Scientist: The target is a response regulator transcription factor from Dinoroseobacter: MRTASDTVRNAIDHACDAQSALSVEARFERHLRRLTPRERQVHDAVVAGEPNKNIAMDLGLAKKTVKVHRARVMQKMGMRNLADLVRAAVTRRIGAP

The starting nanobody, numbered sequentially along its chain, is: QVQLVETGGGLVQPGGSLRLSCAASGFTFSDHNVGWARQVPGKGLEWVSYIQPSGLILYQDSVKGRFTISRDNAKSTVYLQMNSLKPEDTAVYYCATERYSSRRGFGTISWGQGTQVTVSS

Modelled complex:
């Protein structure tokens, strides 16, 4: 977390940091709303740590289809890797500094 | 039904170490994300570390390299080894697990009662 600049800039930066945190949460929710119902099920399973085999079994999908949905989830959520996706989910559900 | 019981907190000097334990019951431990969050005085709740059934581990940036999470599925227990403790690590530490089902997704987070960690000279 940066803390810097003159008196006016510091006040703006702190307000922007608070607004940025709210904007990140709102943006995450907007990304979640872009997911189809099936993609949302896959997203939740991935964040829960389910391997693709179990996701396929639970949702009645071919394993190849789960991989396609998983890729679409990553694209729509704007995440580069699994760790980033899980980190964002944990931050939303529990909180971060 | 779900129970999470933390132990291992206490008073320690800066640079010291503590090991927290969380015994879990009432759910299939090996199938759930489990982890630790802390309530720092005067601040909100923040996650500290998380471990998935897959073995994926996350650490909050402020503790990375100093804290180590692990789980023992046979004992239904998650641990947090805290080394090189700093005064800013002073907090109530809570064990947490997220309930998940393929049909309903995530439910509410289950929390332990918390254990106090105080880092002070």
């Amino acid at each position: 977390m940066r803390t810097a600049s003159d008196t006016v800039r510091n006040a703006i930066d702190h307000a922007c940091d608070a607004q940025s945190a709210l904007s990140v949460e709102a943006r995450f929710e907007r990304h979640l709303r872009r997911l189809t119902p099936r993609e949302r099920q896959v997203h939740d399973a991935v964040v829960a740590g389910e391997p693709n085999k179990n996701i396929a079994m639970d949702l009645g999908l071919a394993k190849k289809t789960v991989k396609v949905h998983r890729a679409r989830v990553m694209q729509k959520m704007g995440m580069r890797n699994l760790a980033d996706l899980v980190r964002a989910a944990v931050t939303r559900r529990i909180g971060a500094p | 039904q779900v129970q999470l019981v933390e132990t291992g907190g206490g008073l320690v000097q800066p640079g010291g170490s503590l090991r927290l334990s969380c015994a879990a019951s009432g759910f299939t431990f090996s199938d759930h994300n489990v982890g630790w969050a802390r309530q720092v005085p005067g601040k909100g709740l923040e996650w500290v570390s998380y471990i998935q059934p897959s073995g994926l581990i996350l650490y909050q940036d402020s503790v990375k390299g100093r804290f180590t999470i692990s789980r023992d599925n046979a004992k239904s227990t998650v641990y947090l080894q805290m080394n090189s403790l700093k005064p800013e690590d002073t907090a109530v530490y809570y064990c947490a697990t997220e309930r998940y089902s393929s049909r309903r997704g995530f439910g509410t987070i289950s929390w332990g009662q918390g254990t106090q960690v105080t880092v002070s000279s």

Colleague: All the structures and binding effects here come from a prediction model, not from laboratory measurement.

Scientist: Binder Leu58, in CDR2, rests against target Ala83, Val86 and Arg87. Does p.Leu58Arg make a better, worse or equivalent binder?

Colleague: A far worse one, by prediction, with no reliable bound arrangement. Arginine probably disrupts a close nonpolar fit and brings positive charge near target Arg87. The starting design remains the reference, which each design builds on until one beats it.

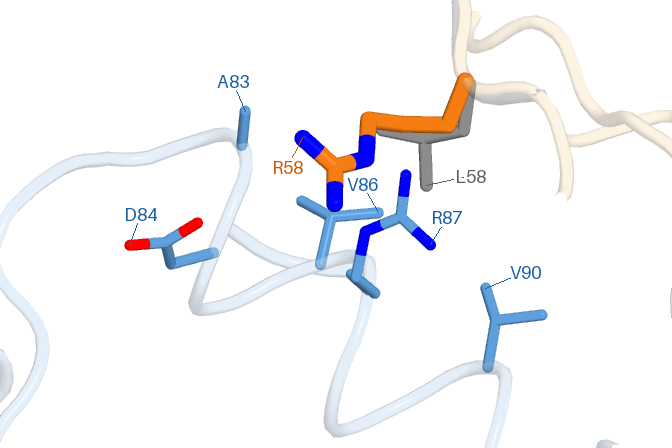
Binder p.Leu58Arg overlaid on the earlier pose near target Ala83, Val86 and Arg87, with the old side chain gray, the new orange and target residues blue. In every panel, a dashed line is a polar contact in that particular model; the text follows the consensus of the predictions, so the two can differ.

Scientist: Binder Asn33, in CDR1, hydrogen-bonds to target Val47's backbone and touches Ala48, while CDR3's Glu98 forms a salt bridge with target Arg93. Which way does affinity shift with p.Asn33Leu plus p.Glu98Gln?

Colleague: Steeply downward, the model predicts, and no convincing complex emerges. Leucine's side chain cannot hydrogen-bond and glutamine lacks the charge, so either could be responsible.

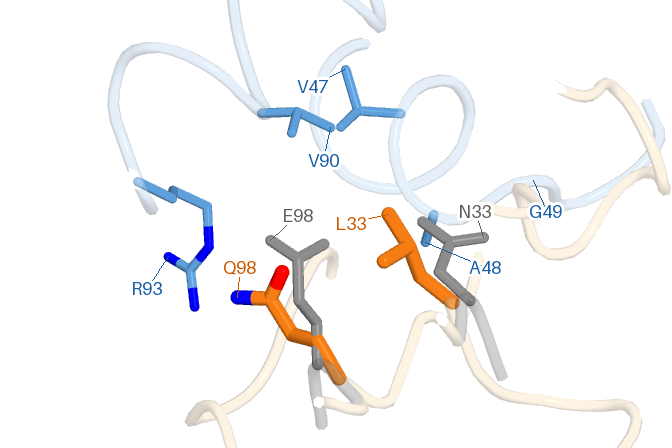
Binder p.Asn33Leu and p.Glu98Gln overlaid on the earlier pose near target Val47, Ala48 and Arg93.

Scientist: Binder Gly107, in CDR3, hydrogen-bonds through its backbone to target Arg93. Does p.Gly107Gln help or hurt, together with p.Leu58Ile beside target Val86?

Colleague: The pair is predicted to hurt. Isoleucine keeps leucine's partners and adds target Val90, but glutamine makes no lasting contact. Binder Asn33 loses its contacts, and binder Glu46 leaves target Ala96. The lost hydrogen bonds may matter, though neither replacement is isolated.

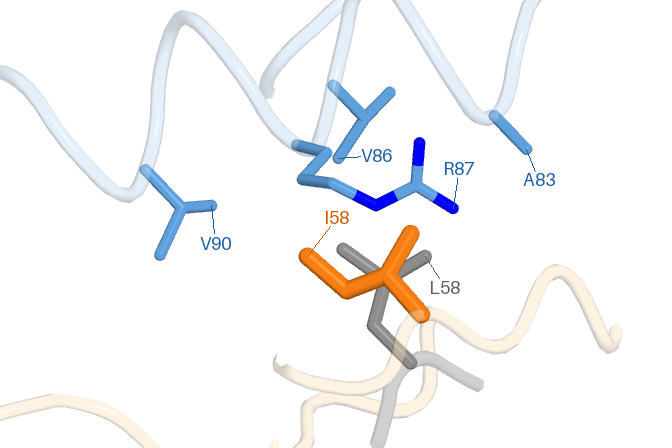
Binder p.Leu58Ile with target Ala83, Val86, Arg87 and Val90.

Scientist: CDR2's Ser54 grazes target Gly49, and CDR3's Tyr100 lies across target Asp44, Ala45, Ala48 and Glu50. Is binding preserved, improved or reduced after p.Ser54Leu with p.Tyr100His?

Colleague: Greatly reduced in the prediction, leaving the binder's placement uncertain. Histidine may cover that helix end less well than tyrosine, but the leucine could also contribute.

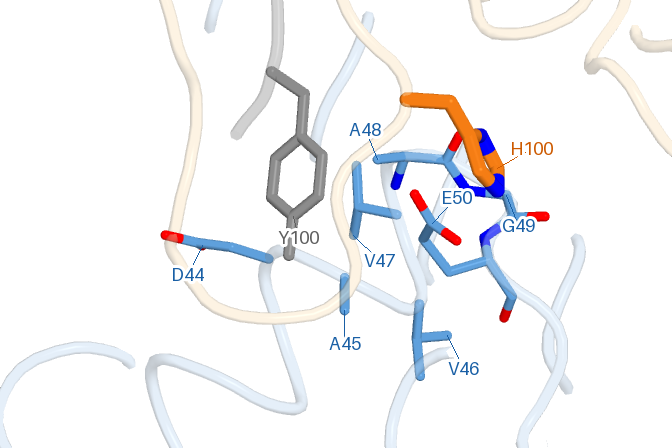
Binder p.Tyr100His overlaid on the earlier pose near target Asp44, Ala45, Ala48 and Glu50.

Scientist: Take p.Asn33Tyr, at the hydrogen bond to target Val47, with p.Ile57Ala, at a CDR2 position lacking steady contact. Up, down or flat?

Colleague: Predicted binding goes far down, without a dependable pose. Tyrosine may be too large for asparagine's place, while the alanine might alter support for CDR2.

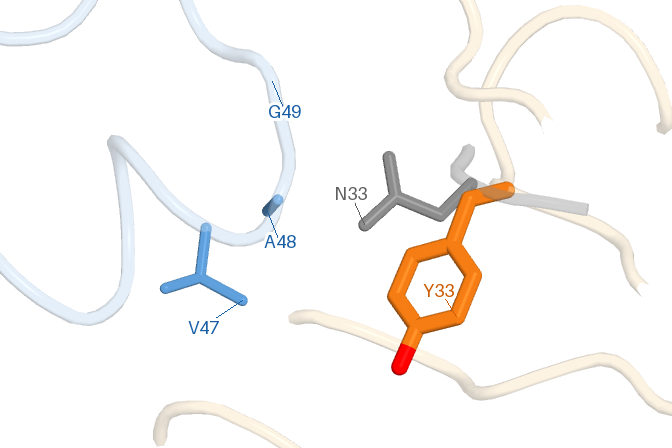
Binder p.Asn33Tyr with target Val47, Ala48 and Gly49.

Scientist: CDR2's Tyr59 hydrogen-bonds through its backbone to target Arg87, and binder Glu98 pairs with target Arg93. What is your best estimate for p.Tyr59Thr with p.Glu98Trp?

Colleague: Binding weakens greatly, by the computed estimate, and no clear pose forms. Trading a salt bridge for a bulky neutral ring is a plausible cause, although threonine's share is unknown.

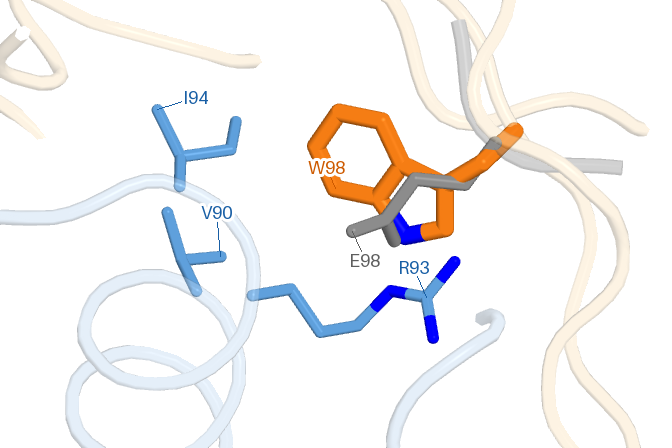
Binder p.Glu98Trp overlaid on the earlier pose near target Val90, Arg93 and Ile94.

Scientist: CDR3's Phe106 sits against target Asp44, Val47, Ala48 and Arg93. Is p.Phe106Tyr better, worse or equivalent?

Colleague: About equivalent, as modelled, so the reference stays. Tyrosine retains only target Asp44, and the contacts don't explain why that costs so little.

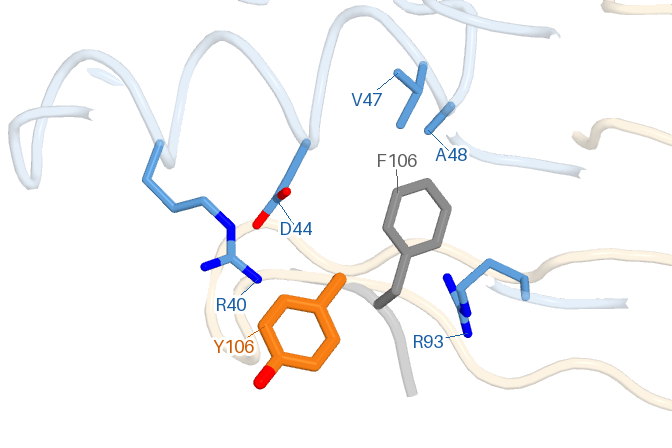
Binder p.Phe106Tyr with target Asp44, Val47, Ala48 and Arg93.

Scientist: Binder Tyr100 and Phe106 both touch target Asp44 and Ala48. Where does affinity move with p.Tyr100Glu plus p.Phe106Ser?

Colleague: Sharply downward is the expectation, with no trustworthy complex. Removing both rings sacrifices much nonpolar surface, and glutamate may repel target Asp44 and Glu50.

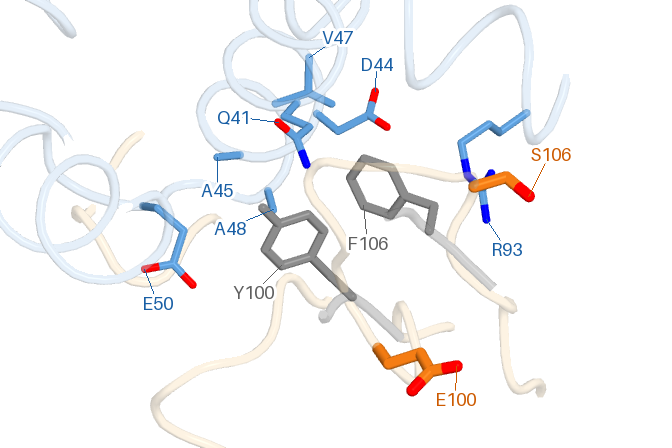
Binder p.Tyr100Glu and p.Phe106Ser overlaid on the earlier pose near target Asp44, Ala48, Glu50 and Arg93.

Scientist: Does p.Asn33Tyr alone, beside target Val47 and Ala48, help or hurt?

Colleague: It hurts badly in the model, which cannot settle on a pose. This replacement is therefore damaging even without the change at binder position 57. A small polar side chain seems necessary against the target backbone here.

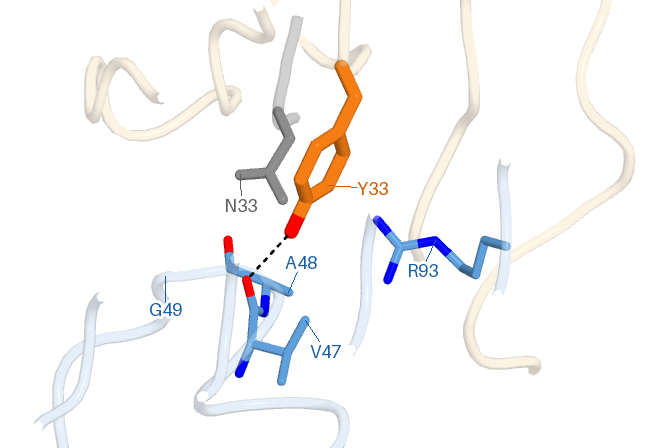
Binder p.Asn33Tyr with target Val47, Ala48, Gly49 and Arg93.

Scientist: Binder Tyr59 has its backbone bond to target Arg87, and CDR3's Thr108 just brushes target Arg93. Is binding preserved, improved or reduced by p.Tyr59Asp with p.Thr108Val?

Colleague: Predicted binding is much reduced, with no credible placement. The contacts offer little explanation, since neither original side chain does much at the interface.

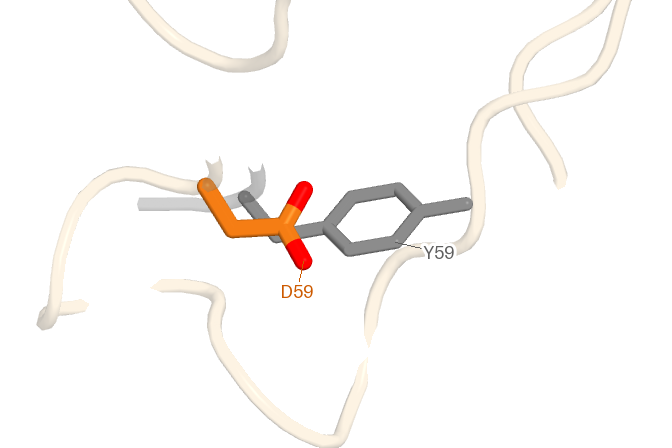
Binder p.Tyr59Asp, with no target residue close enough to draw.

Scientist: CDR2's Leu56 nestles against target Leu82, Ala83 and Val86, while CDR3's Gly105 skims target Asp44. Up, down or flat for p.Leu56Tyr with p.Gly105Tyr?

Colleague: Far down, by prediction, and the pose is unresolved. One tyrosine might crowd the hydrophobic patch, or the other might restrict a loop that needs glycine's flexibility.

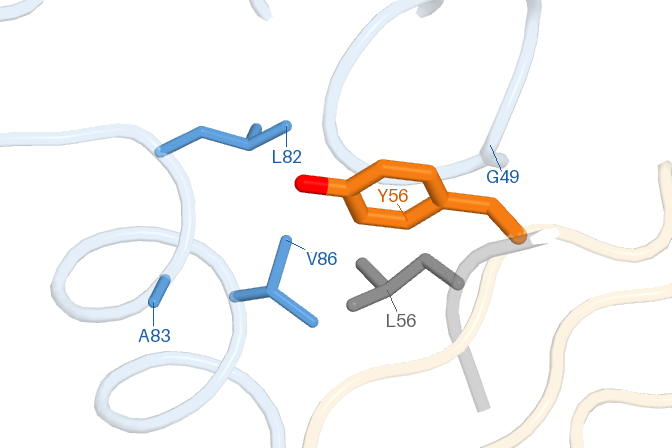
Binder p.Leu56Tyr with target Leu82, Ala83 and Val86.

Scientist: Binder Ser54 hardly reaches target Gly49. Would you estimate that p.Ser54Pro strengthens, weakens or preserves binding?

Colleague: Weakens, by the model's estimate. Proline has no stable contact. Binder Tyr50 gains a hydrogen bond to target Arg93, but binder Asn33 loses its contacts and binder Leu45 leaves target Ile94. Proline's rigid backbone may reshape CDR2 and shift the fit.

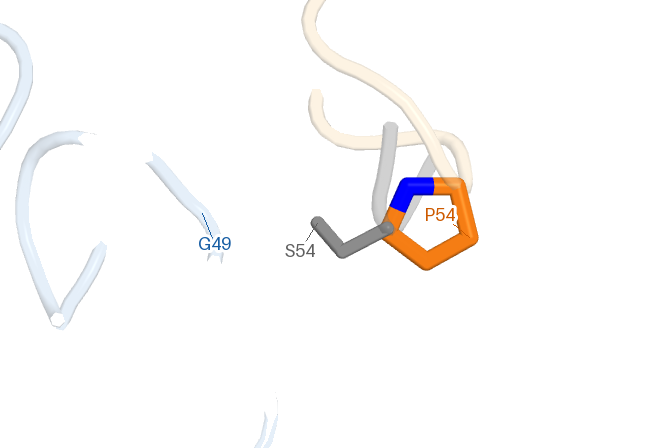
Binder p.Ser54Pro with target Gly49.

Scientist: How do you evaluate p.Phe106Leu, replacing the ring against target Asp44, Val47, Ala48 and Arg93?

Colleague: It is predicted to be a better binder and becomes the reference. Leucine keeps target Asp44, Val47 and Ala48, though not Arg93 here. An aromatic ring appears unnecessary, and a smaller hydrophobic side chain may fit this helix more comfortably.

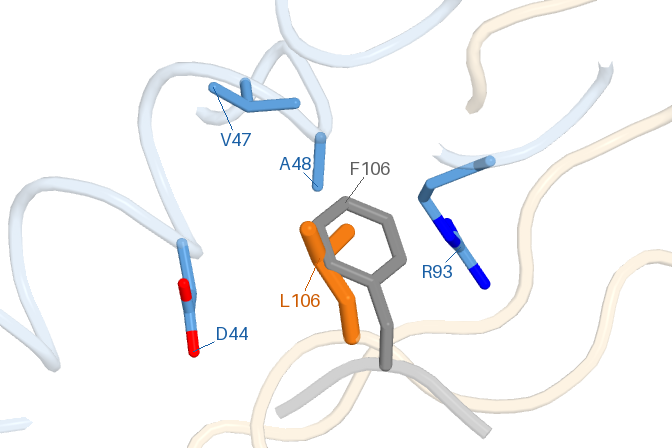
Binder p.Phe106Leu with target Asp44, Val47, Ala48 and Arg93.

Scientist: In this reference, binder Tyr100 still covers target Asp44, Ala45, Ala48 and Glu50. Which direction does p.Tyr100Lys take affinity?

Colleague: Downward, as computed. Lysine touches only target Glu50, and binder Ser102 loses target Asp58. Binder Asn33 gains a hydrogen bond to target Ala48's backbone, and binder Leu45 and Tyr94 reach target Ile12 and Val8, respectively. Even beside acidic residues, tyrosine's broad coverage seems worth more than positive charge.

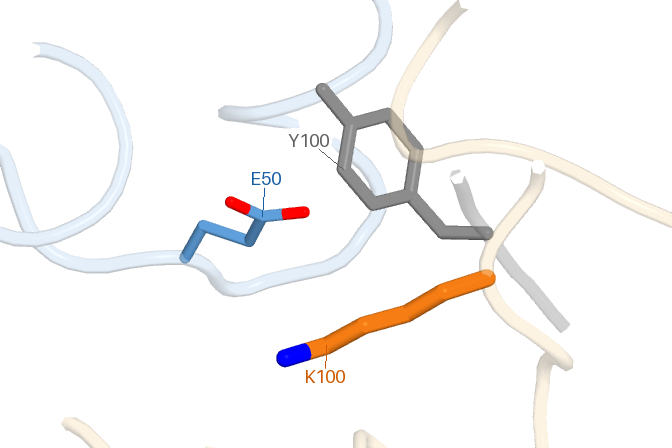
Binder p.Tyr100Lys near target Glu50, with the old binder overlaid on the new pose.

Scientist: Binder Leu58 meets target Ala83, Val86 and Arg87, and binder Gly107 bonds to target Arg93. Up, down or flat for p.Leu58Phe with p.Gly107Thr?

Colleague: Modelled binding falls a long way, with no reliable arrangement. The ring may be too bulky, or threonine may disfavor glycine's backbone shape; this design cannot separate them.

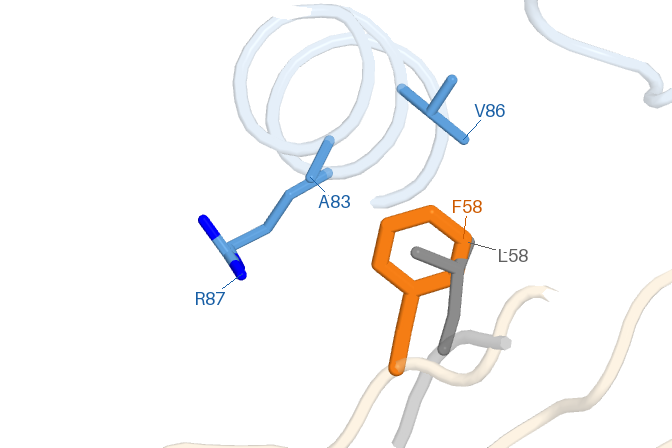
Binder p.Leu58Phe with target Ala83, Val86 and Arg87.

Scientist: Binder Tyr59 holds target Arg87 through a backbone hydrogen bond. What is your estimate for p.Tyr59Met?

Colleague: Binding is predicted to be roughly preserved, so the replacement isn't kept. Methionine only grazes target Arg87, while binder Leu58 gains target Val90, perhaps compensating. The tyrosine ring itself seems dispensable.

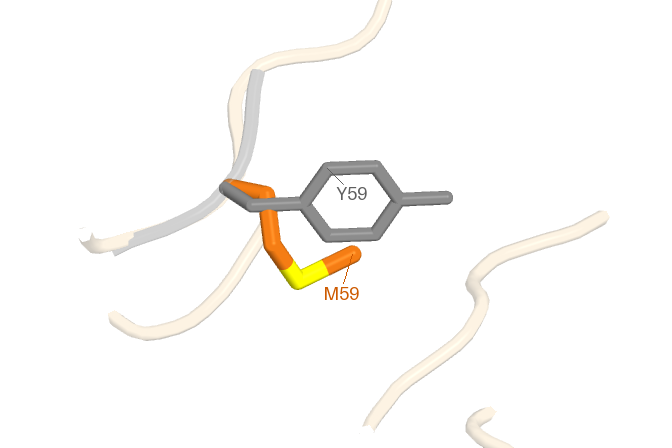
Binder p.Tyr59Met, with no target residue near enough to show.

Scientist: In CDR3, Glu98 forms its salt bridge with target Arg93, while binder Arg99 has no consistent contact. Is p.Glu98Asp with p.Arg99Glu better, worse or equivalent?

Colleague: Better, the model predicts, making this the reference. Binder Asp98 keeps the salt bridge and Glu99 still has no steady partner, so contacts don't explain the gain. A shorter acid or a more negative loop may suit target Arg93, but neither replacement can take the credit alone.

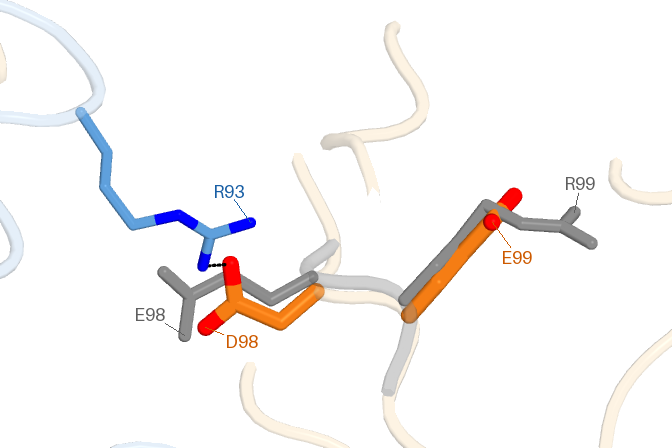
Binder p.Glu98Asp and p.Arg99Glu near target Arg93, with the old binder overlaid on the new pose.

Scientist: Which design is best overall?

Colleague: The one carrying p.Glu98Asp, p.Arg99Glu and p.Phe106Leu. It is predicted to bind far better than the start, with moderate confidence in its interface. Its sequence is: QVQLVETGGGLVQPGGSLRLSCAASGFTFSDHNVGWARQVPGKGLEWVSYIQPSGLILYQDSVKGRFTISRDNAKSTVYLQMNSLKPEDTAVYYCATDEYSSRRGLGTISWGQGTQVTVSS

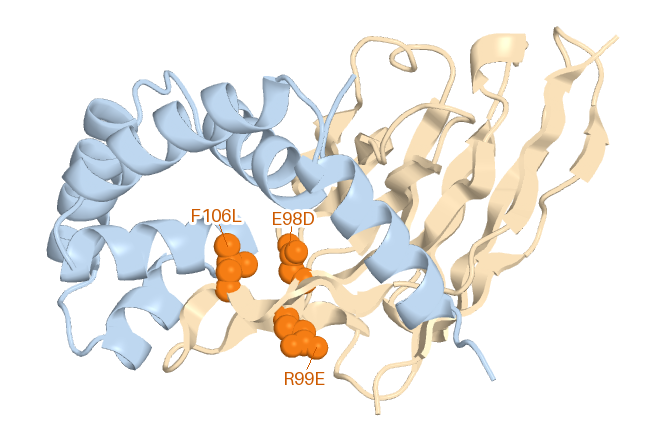
The final complex, with the target pale blue, the binder pale orange and side chains that differ from the start as orange spheres.

Scientist: What does this target want from a binder?

Colleague: Around target Val47 and Ala48, the predictions favor a small hydrogen-bonding residue at binder position 33, a broad ring at 100 and a compact hydrophobic side chain at 106. Along the target helix from Leu82 to Ile94, they favor binder leucines at 56 and 58, glycine at 107 and an acid at 98 facing target Arg93, best as Asp98 with Glu99, though much of that evidence comes from paired replacements. Binder Trp47 and Gln52 also carry the modelled interface but remain untested.

They disfavor tyrosine at binder position 33, proline at 54, arginine at 58 and lysine at 100. Designs that remove the acid at 98 or replace the glycine at 107 also fare poorly.